Engineer: The target is YigI, a bacterial medium/long-chain acyl-CoA thioesterase. The site is a patch of strands with an adjoining loop.

The target sequence is: MSPDTDDKIRKSFAAQSMMQTLGATLASVSPGHVEIEAPILATSRQQHGFGHAGLTFAIGDSAAGYAALSVMPEGFEVLTTEMKINLLAPAKGESLIARGDVVKAGRRLVIVRADVFALEGGTETHIAMMTGTMMPVTRS

The starting minibinder is: GDDDDDGVVVIVDLFGGIMKDTIKDEEDLEELFEDLADAVKDVADLQKADLAVIVRLPDDDDGREFEVTADSLKDSAKDVVGLPSVIITIKPA

The two are predicted to dock like this:
């Protein structure tokens, strides 16, 4: 991956205040694959003490979006046109990791997926599978 | 010039997400239709879902609609060359 593309993704992530609010970090950046990790903070829990599905969606959506961005030419941004989440298991543990992947990079649309895992004592549990469509756009 | 020389306005409704572009040459139109066909197949497989692909031509207020397969969609690009617009809707069957 070019250093310019890596810098673009890292700067975009750092500017996303939602990621700061969630305590999320950019764990890995490579062509077509981005990983975001976030703790399950007390402020990110649902009423039974597990990680909220909103936390899961936020890091999954961002990981998939940055995966798409990583394979776009310079000067492009991405817009999500749709994103589906299937919640597979409770978000139980210390943290979550989202693994975003490009499935197909077309000129005018990019199909992505994200898989989100809960980390507890060194064990990963697959808690969500996401699929979505990203649209490349030029900055106006 | 006028609108006849500016290409085809393609509107794609993908699960309610709208993409609109004006495509001026046949090669670019073929590329878009191939990308959409691939997207239909990939999304259907990933979601374990049947998807409908509906093509609407601009003939009147109701328009002519016909359902196509992903494979026939990519072959349809040459059939819409020269039209002012086309709407392609992709939704659950």
């Amino acid at each position: 991956m070019s250093p310019d593309t890596d810098d673009k993704i890292r700067k975009s992530f750092a500017a996303q205040s939602m990621m700061q609010t969630l305590g999320a970090t950019l764990a890995s950046v490579s062509p077509g694959h981005v990983e975001i990790e976030a703790p399950i903070l007390a402020t990110s829990r649902q009423q039974h003490g597990f990680g909220h599905a909103g936390l899961t969606f936020a890091i999954g959506d961002s990981a998939a979006g940055y995966a798409a961005l990583s394979v776009m030419p310079e000067g492009f941004e991405v817009l999500t046109t749709e994103m589906k989440i299937n919640l597979l298991a409770p978000a139980k543990g210390e943290s979550l990791i989202a693994r975003g992947d490009v499935v197909k990079a077309g000129r005018r649309l990019v199909i992505v997926r994200a898989d989100v895992f809960a980390l507890e004592g060194g064990t990963e549990t697959h808690i969500a599978m996401m699929t979505g469509t990203m649209m490349p756009v030029t900055r106006s | 010039g006028d609108d006849d020389d500016d290409g085809v306005v393609v509107i794609v409704d993908l699960f309610g997400g709208i993409m609109k572009d004006t495509i001026k040459d046949e090669e670019d139109l073929e590329e878009l239709f191939e990308d959409l066909a691939d997207a239909v197949k990939d999304v259907a497989d990933l979601q374990k879902a049947d998807l409908a692909v509906i093509v609407r031509l601009p003939d009147d207020d109701d328009g002519r609609e016909f359902e196509v397969t992903a494979d026939s969609l990519k072959d349809s690009a040459k059939d819409v060359v020269g039209l002012p617009s086309v709407i392609i809707t992709i939704k659950p069957a």

Analyst: All structures and binding changes here are computed predictions, not laboratory measurements.

Engineer: Do D28Y and V43R, both in the binder's first helix, leave binding intact?

Analyst: No, they impair predicted binding. Asp28 forms a salt bridge with target Arg107 and Val43 rests against target Ile111, but the variant cannot be placed reliably. Either losing a charge pair or putting charge on a hydrophobic patch could be responsible.

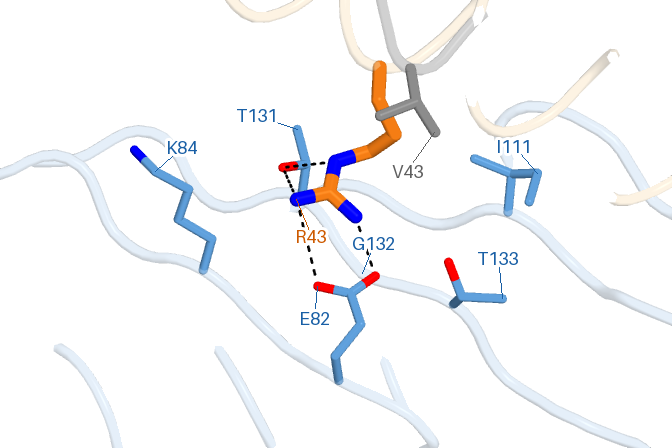
V43R near target Ile111, Thr131 and Thr133, with the old side chain gray, the new one orange and target residues blue. Dashes in these pictures mark polar contacts in a single prediction; the description keeps to bonds found in a majority of the models.

Engineer: Does the variant with E31D and G63A bind more tightly than the running best?

Analyst: No, predicted binding is far weaker, with no dependable pose. Helix residue Glu31 pairs with target Arg107, which a shorter aspartate may struggle to reach. Binder Gly63 lies in a loop without steady target contact, but its substitution could also matter.

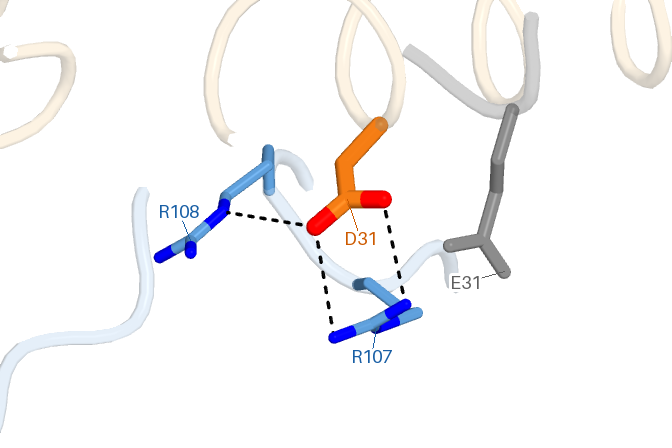
E31D beside target Arg107 and Arg108.

Engineer: Does D21F, in the binder's second strand, bring about stronger binding?

Analyst: Yes, much stronger binding is predicted, and this becomes the running best. A salt bridge to target Arg108 gives way to a ring lying against Arg108 and Met135, whose nonpolar portions probably suit an aromatic partner. Binder Gln47 also gains a hydrogen bond to target Lys84.

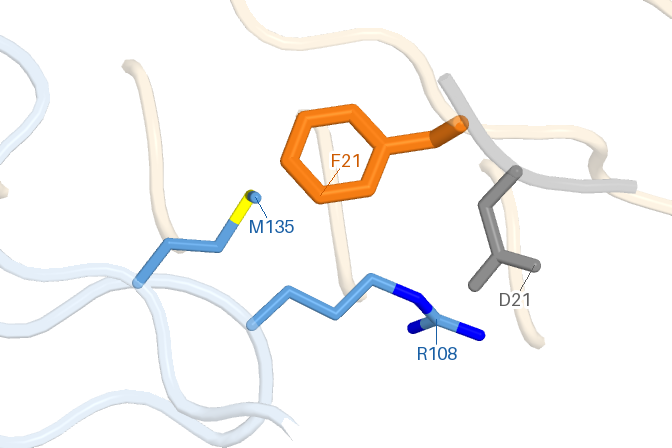
D21F beside target Arg108 and Met135.

Engineer: Would L14F with Q47D make binding worse or better?

Analyst: Far worse, by prediction. Leu14, in the first strand, touches target Thr133, while helix residue Gln47 hydrogen-bonds to target Lys84 and Thr131. The variant's placement is uncertain, and this step cannot separate the bulkier ring from the shorter, charged side chain.

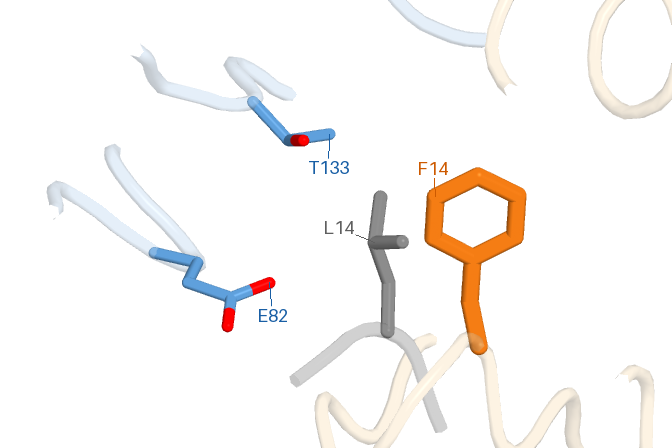
L14F near target Glu82 and Thr133.

Engineer: I need a binder at least as good as the running best. Does L32Y clear that bar?

Analyst: No, it is predicted to fall far short. Leu32 leans from the helix onto target Arg108. Tyrosine may be too large for that space, though no reliable pose is available to confirm it.

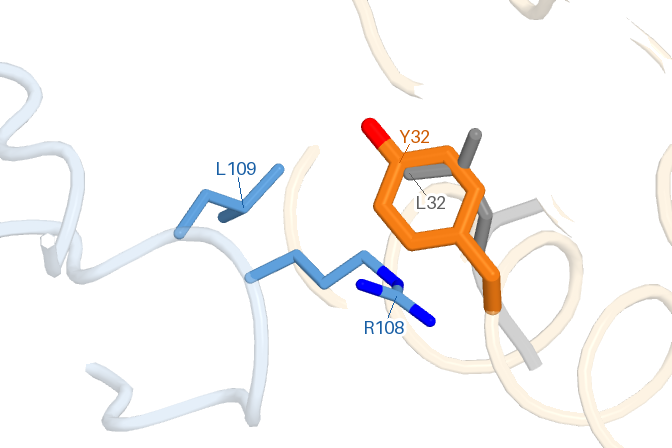
L32Y near target Arg108 and Leu109.

Engineer: Would G17K hurt the binder's grip?

Analyst: Yes, the modelled grip weakens sharply, and no clear arrangement emerges. Gly17, in the second strand, only grazes target Thr81 and Glu82. Lysine might seem a match for that glutamate, but the position may need glycine's small size or backbone freedom.

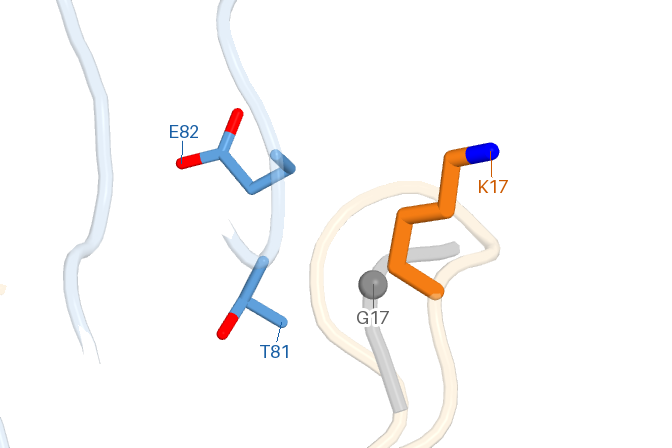
G17K beside target Thr81 and Glu82.

Engineer: Does L46I leave binding intact?

Analyst: No, it severely impairs predicted binding. Helix residue Leu46 nestles against target Val103, Arg113 and Thr131, whereas the variant has no trustworthy placement. Isoleucine branches nearer the backbone, which may spoil the fit or strain the helix.

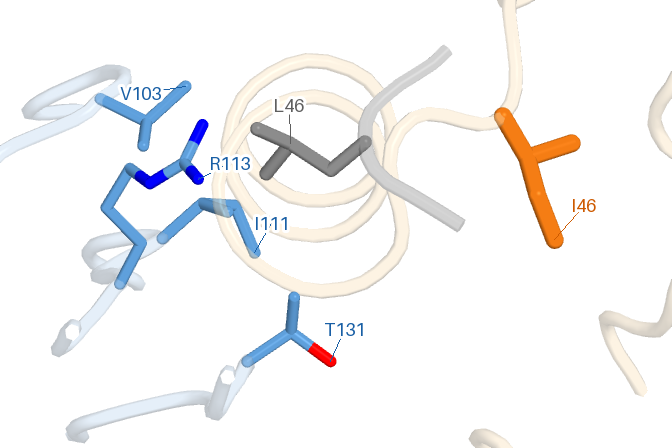
L46I laid onto the earlier design's pose, near target Val103, Ile111, Arg113 and Thr131.

Engineer: Does the variant with Q47D alone bind more tightly than the running best?

Analyst: No, computed binding is far weaker even without L14F, and the pose is unresolved. Aspartate could attract target Lys84, but probably lacks the reach or the hydrogen-bond donor that lets glutamine engage both Lys84 and Thr131.

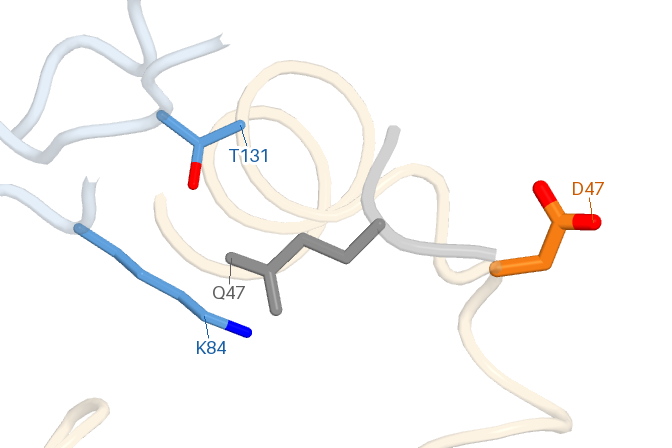
Q47D laid onto the earlier design's pose, near target Lys84 and Thr131.

Engineer: Does D35E, in the helix, bring about stronger binding?

Analyst: Yes, stronger binding is predicted, and it joins D21F in the running best. Asp35 hydrogen-bonds to the backbone of target Arg107. Glu35 lies along that loop from Gly106 and bonds to the backbone of Arg107, Arg108 and Leu109. The extra methylene apparently carries the carboxylate within reach of the loop's amides.

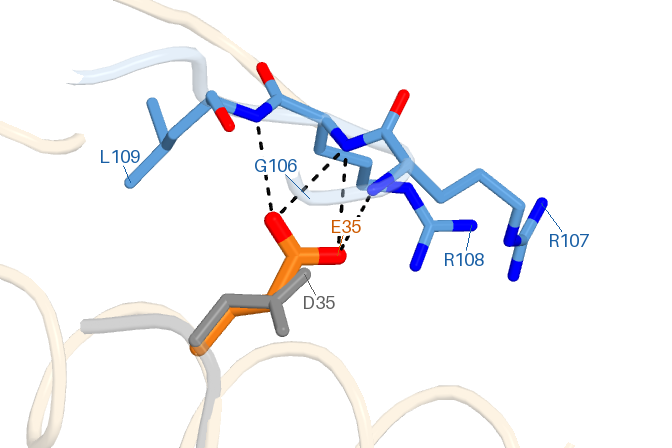
D35E at the target loop from Gly106 to Leu109.

Engineer: Would D28E make binding worse or better?

Analyst: Neither, in the prediction, so the binder keeps Asp28. The salt bridge moves from target Arg107 to Arg108, seemingly an even trade.

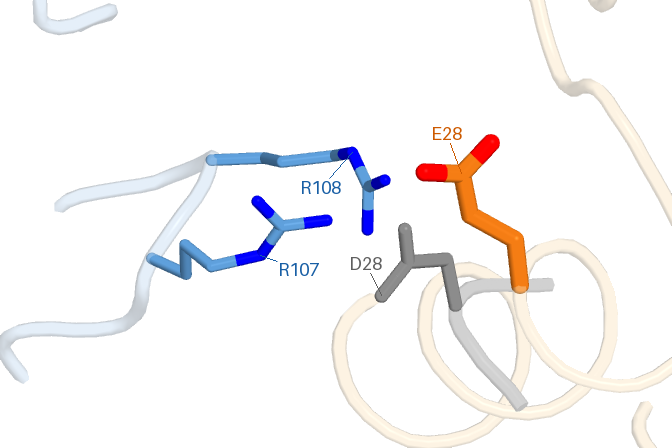
D28E near target Arg107 and Arg108.

Engineer: Is the variant with L36F and D42G at least as good as the running best?

Analyst: No, its predicted binding falls far short, without a settled pose. Leu36 contacts target Leu109, and Asp42 contacts target Val103. The ring might crowd the interface, or glycine might loosen the helix.

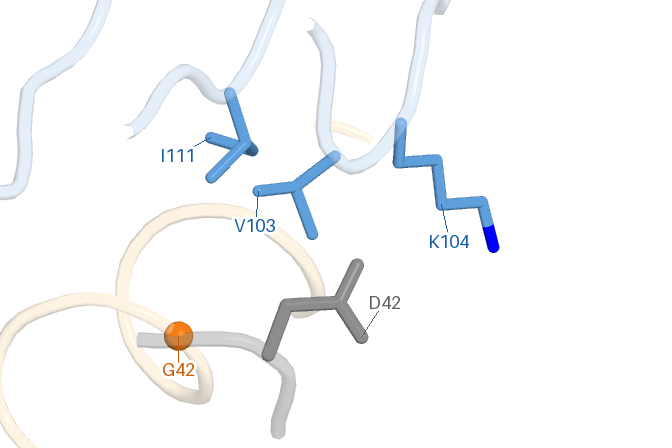
D42G near target Val103, Lys104 and Ile111.

Engineer: Would D42I with V43L hurt the grip?

Analyst: No, they are expected to improve it, and both enter the running best. Ile42 keeps contact with target Val103 and adds Lys104, while Leu43, like the valine, meets target Ile111. Binder Leu46 loses touch with target Val103 and Arg113. More hydrocarbon on this helix face plausibly suits the strands, though neither substitution can be credited alone.

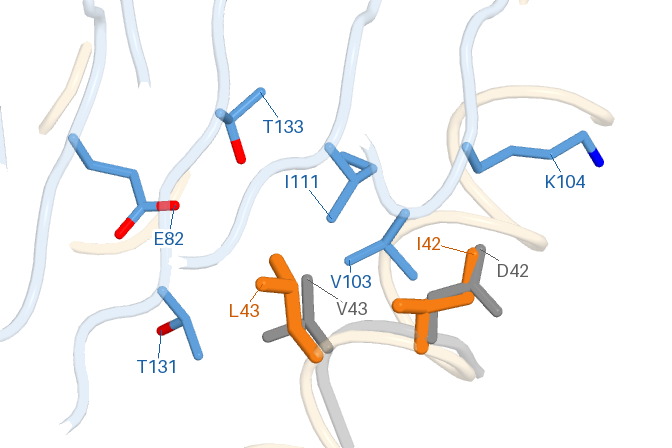
D42I and V43L facing target Val103, Lys104 and Ile111.

Engineer: Do L46F and Q47N leave binding intact?

Analyst: No, they impair modelled binding. Phe46 keeps target Thr131 and adds Val103, but Asn47 hydrogen-bonds to target Lys84 instead of Thr131, and binder Leu43 loses target Ile111. The larger ring or the shorter amide may shift the helix.

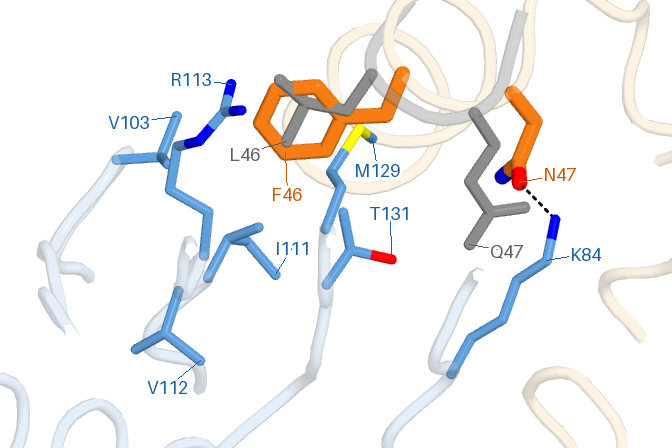
L46F and Q47N near target Lys84, Val103 and Thr131.

Engineer: Does the E35R variant bind more tightly?

Analyst: No, predicted binding is weaker. Glutamate's hydrogen bonds to the target loop vanish, and arginine merely brushes Leu109 there. A positive side chain is probably a poor partner for backbone amides flanked by arginines.

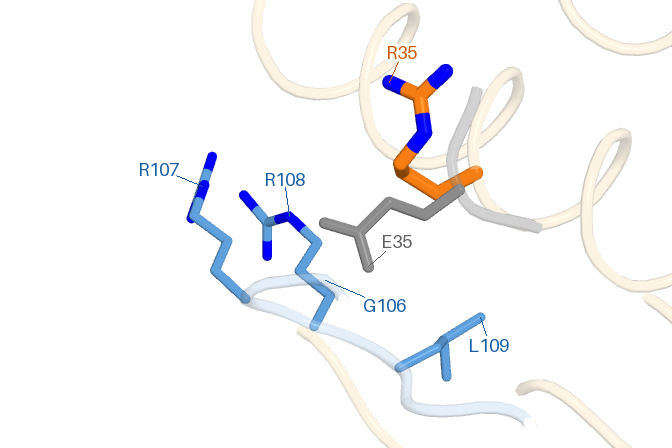
E35R at the target loop from Gly106 to Leu109.

Engineer: Does A39I bring about stronger binding?

Analyst: No, computed binding weakens. Ala39 sits against target Ile111, and isoleucine also reaches Leu109. However, binder Leu36 loses target Leu109 and binder Leu43 loses target Ile111, suggesting that the bulk props the helix away.

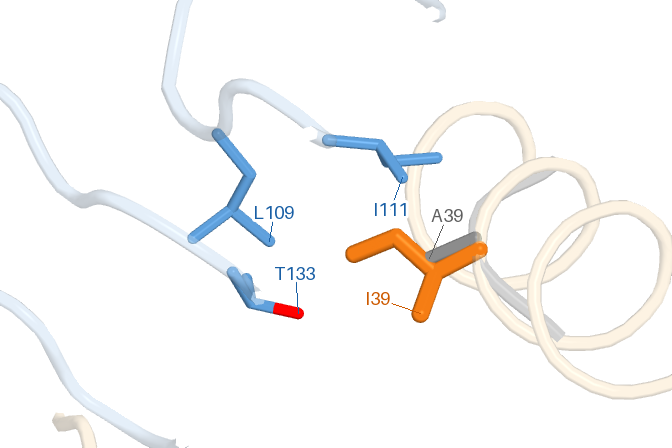
A39I near target Leu109, Ile111 and Thr133.

Engineer: Would L14Y make binding worse or better?

Analyst: Neither, as modelled, so Leu14 stays. Tyrosine retains the contacts with target Glu82 and Thr133 and adds a hydrogen bond to Thr133, which may only repay the cost of shedding water.

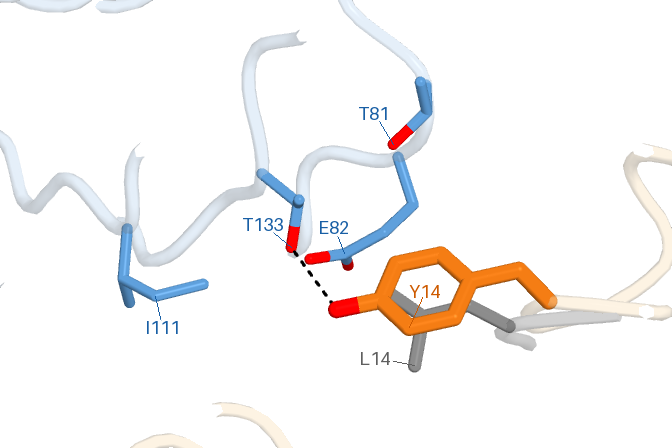
L14Y beside target Glu82 and Thr133.

Engineer: Does F21H with E35R at least match the running best?

Analyst: No, it falls far below in predicted binding and cannot be positioned with confidence. E35R is already unfavorable alone, and the more polar histidine may also give up phenylalanine's fit against target Arg108 and Met135.

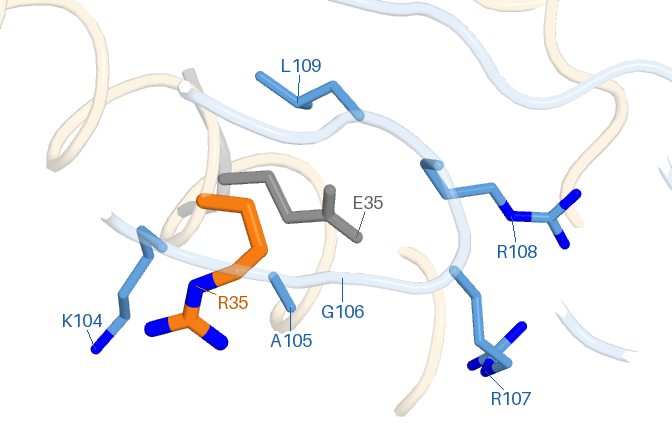
E35R beside target residues Lys104 to Leu109.

Engineer: Would Q47D hurt the grip of the present running best?

Analyst: Yes, it is predicted to weaken binding greatly. Gln47 touches target Lys84 and hydrogen-bonds to Thr131, while aspartate holds no lasting contact. Binder Leu14 and Phe15 also lose target Glu82, and binder Leu46 loses target Thr131, suggesting a wider shift.

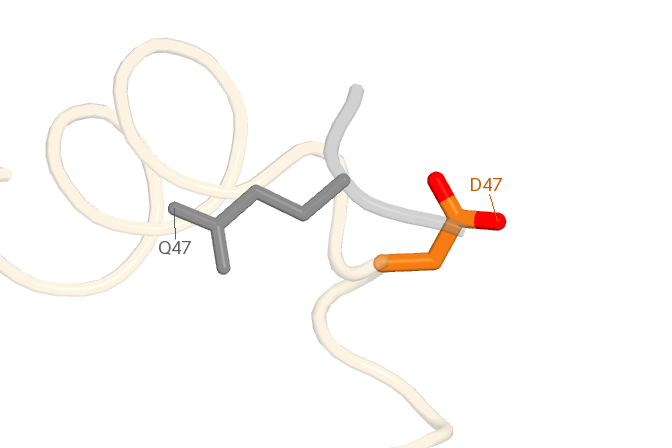
Q47D with the old binder laid onto the new pose and no target residue close enough to draw.

Engineer: Which design is best overall?

Analyst: The one carrying D21F, D35E, D42I and V43L. Its predicted binding is far better than the start's, and its interface is modelled with confidence.

Its sequence is: GDDDDDGVVVIVDLFGGIMKFTIKDEEDLEELFEELADAVKILADLQKADLAVIVRLPDDDDGREFEVTADSLKDSAKDVVGLPSVIITIKPA

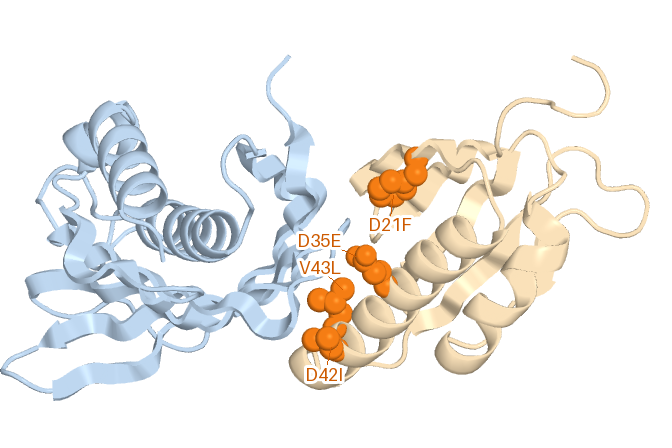
The final complex, with the target pale blue, the binder pale orange and side chains that differ from the start as orange spheres.

Engineer: What does this target want from a binder?

Analyst: The predictions favor phenylalanine at binder position 21, against target Arg108 and Met135, and glutamate at 35, reaching the target loop's backbone. Along the helix they favor aliphatic side chains at 42 and 43, tested as a pair, over target Val103 and Ile111, with a small alanine at 39 and glutamine at 47 for target Thr131. Binder acids at 28, 31 and 38 pair with the target's Arg107, Arg108 and Lys104.

In the binder, glutamate at 28 and tyrosine at 14 are tolerated. The predictions disfavor lysine at 17, arginine at 35, isoleucine at 39 and aspartate at 47, and they prefer leucine to tyrosine at 32 and to isoleucine at 46.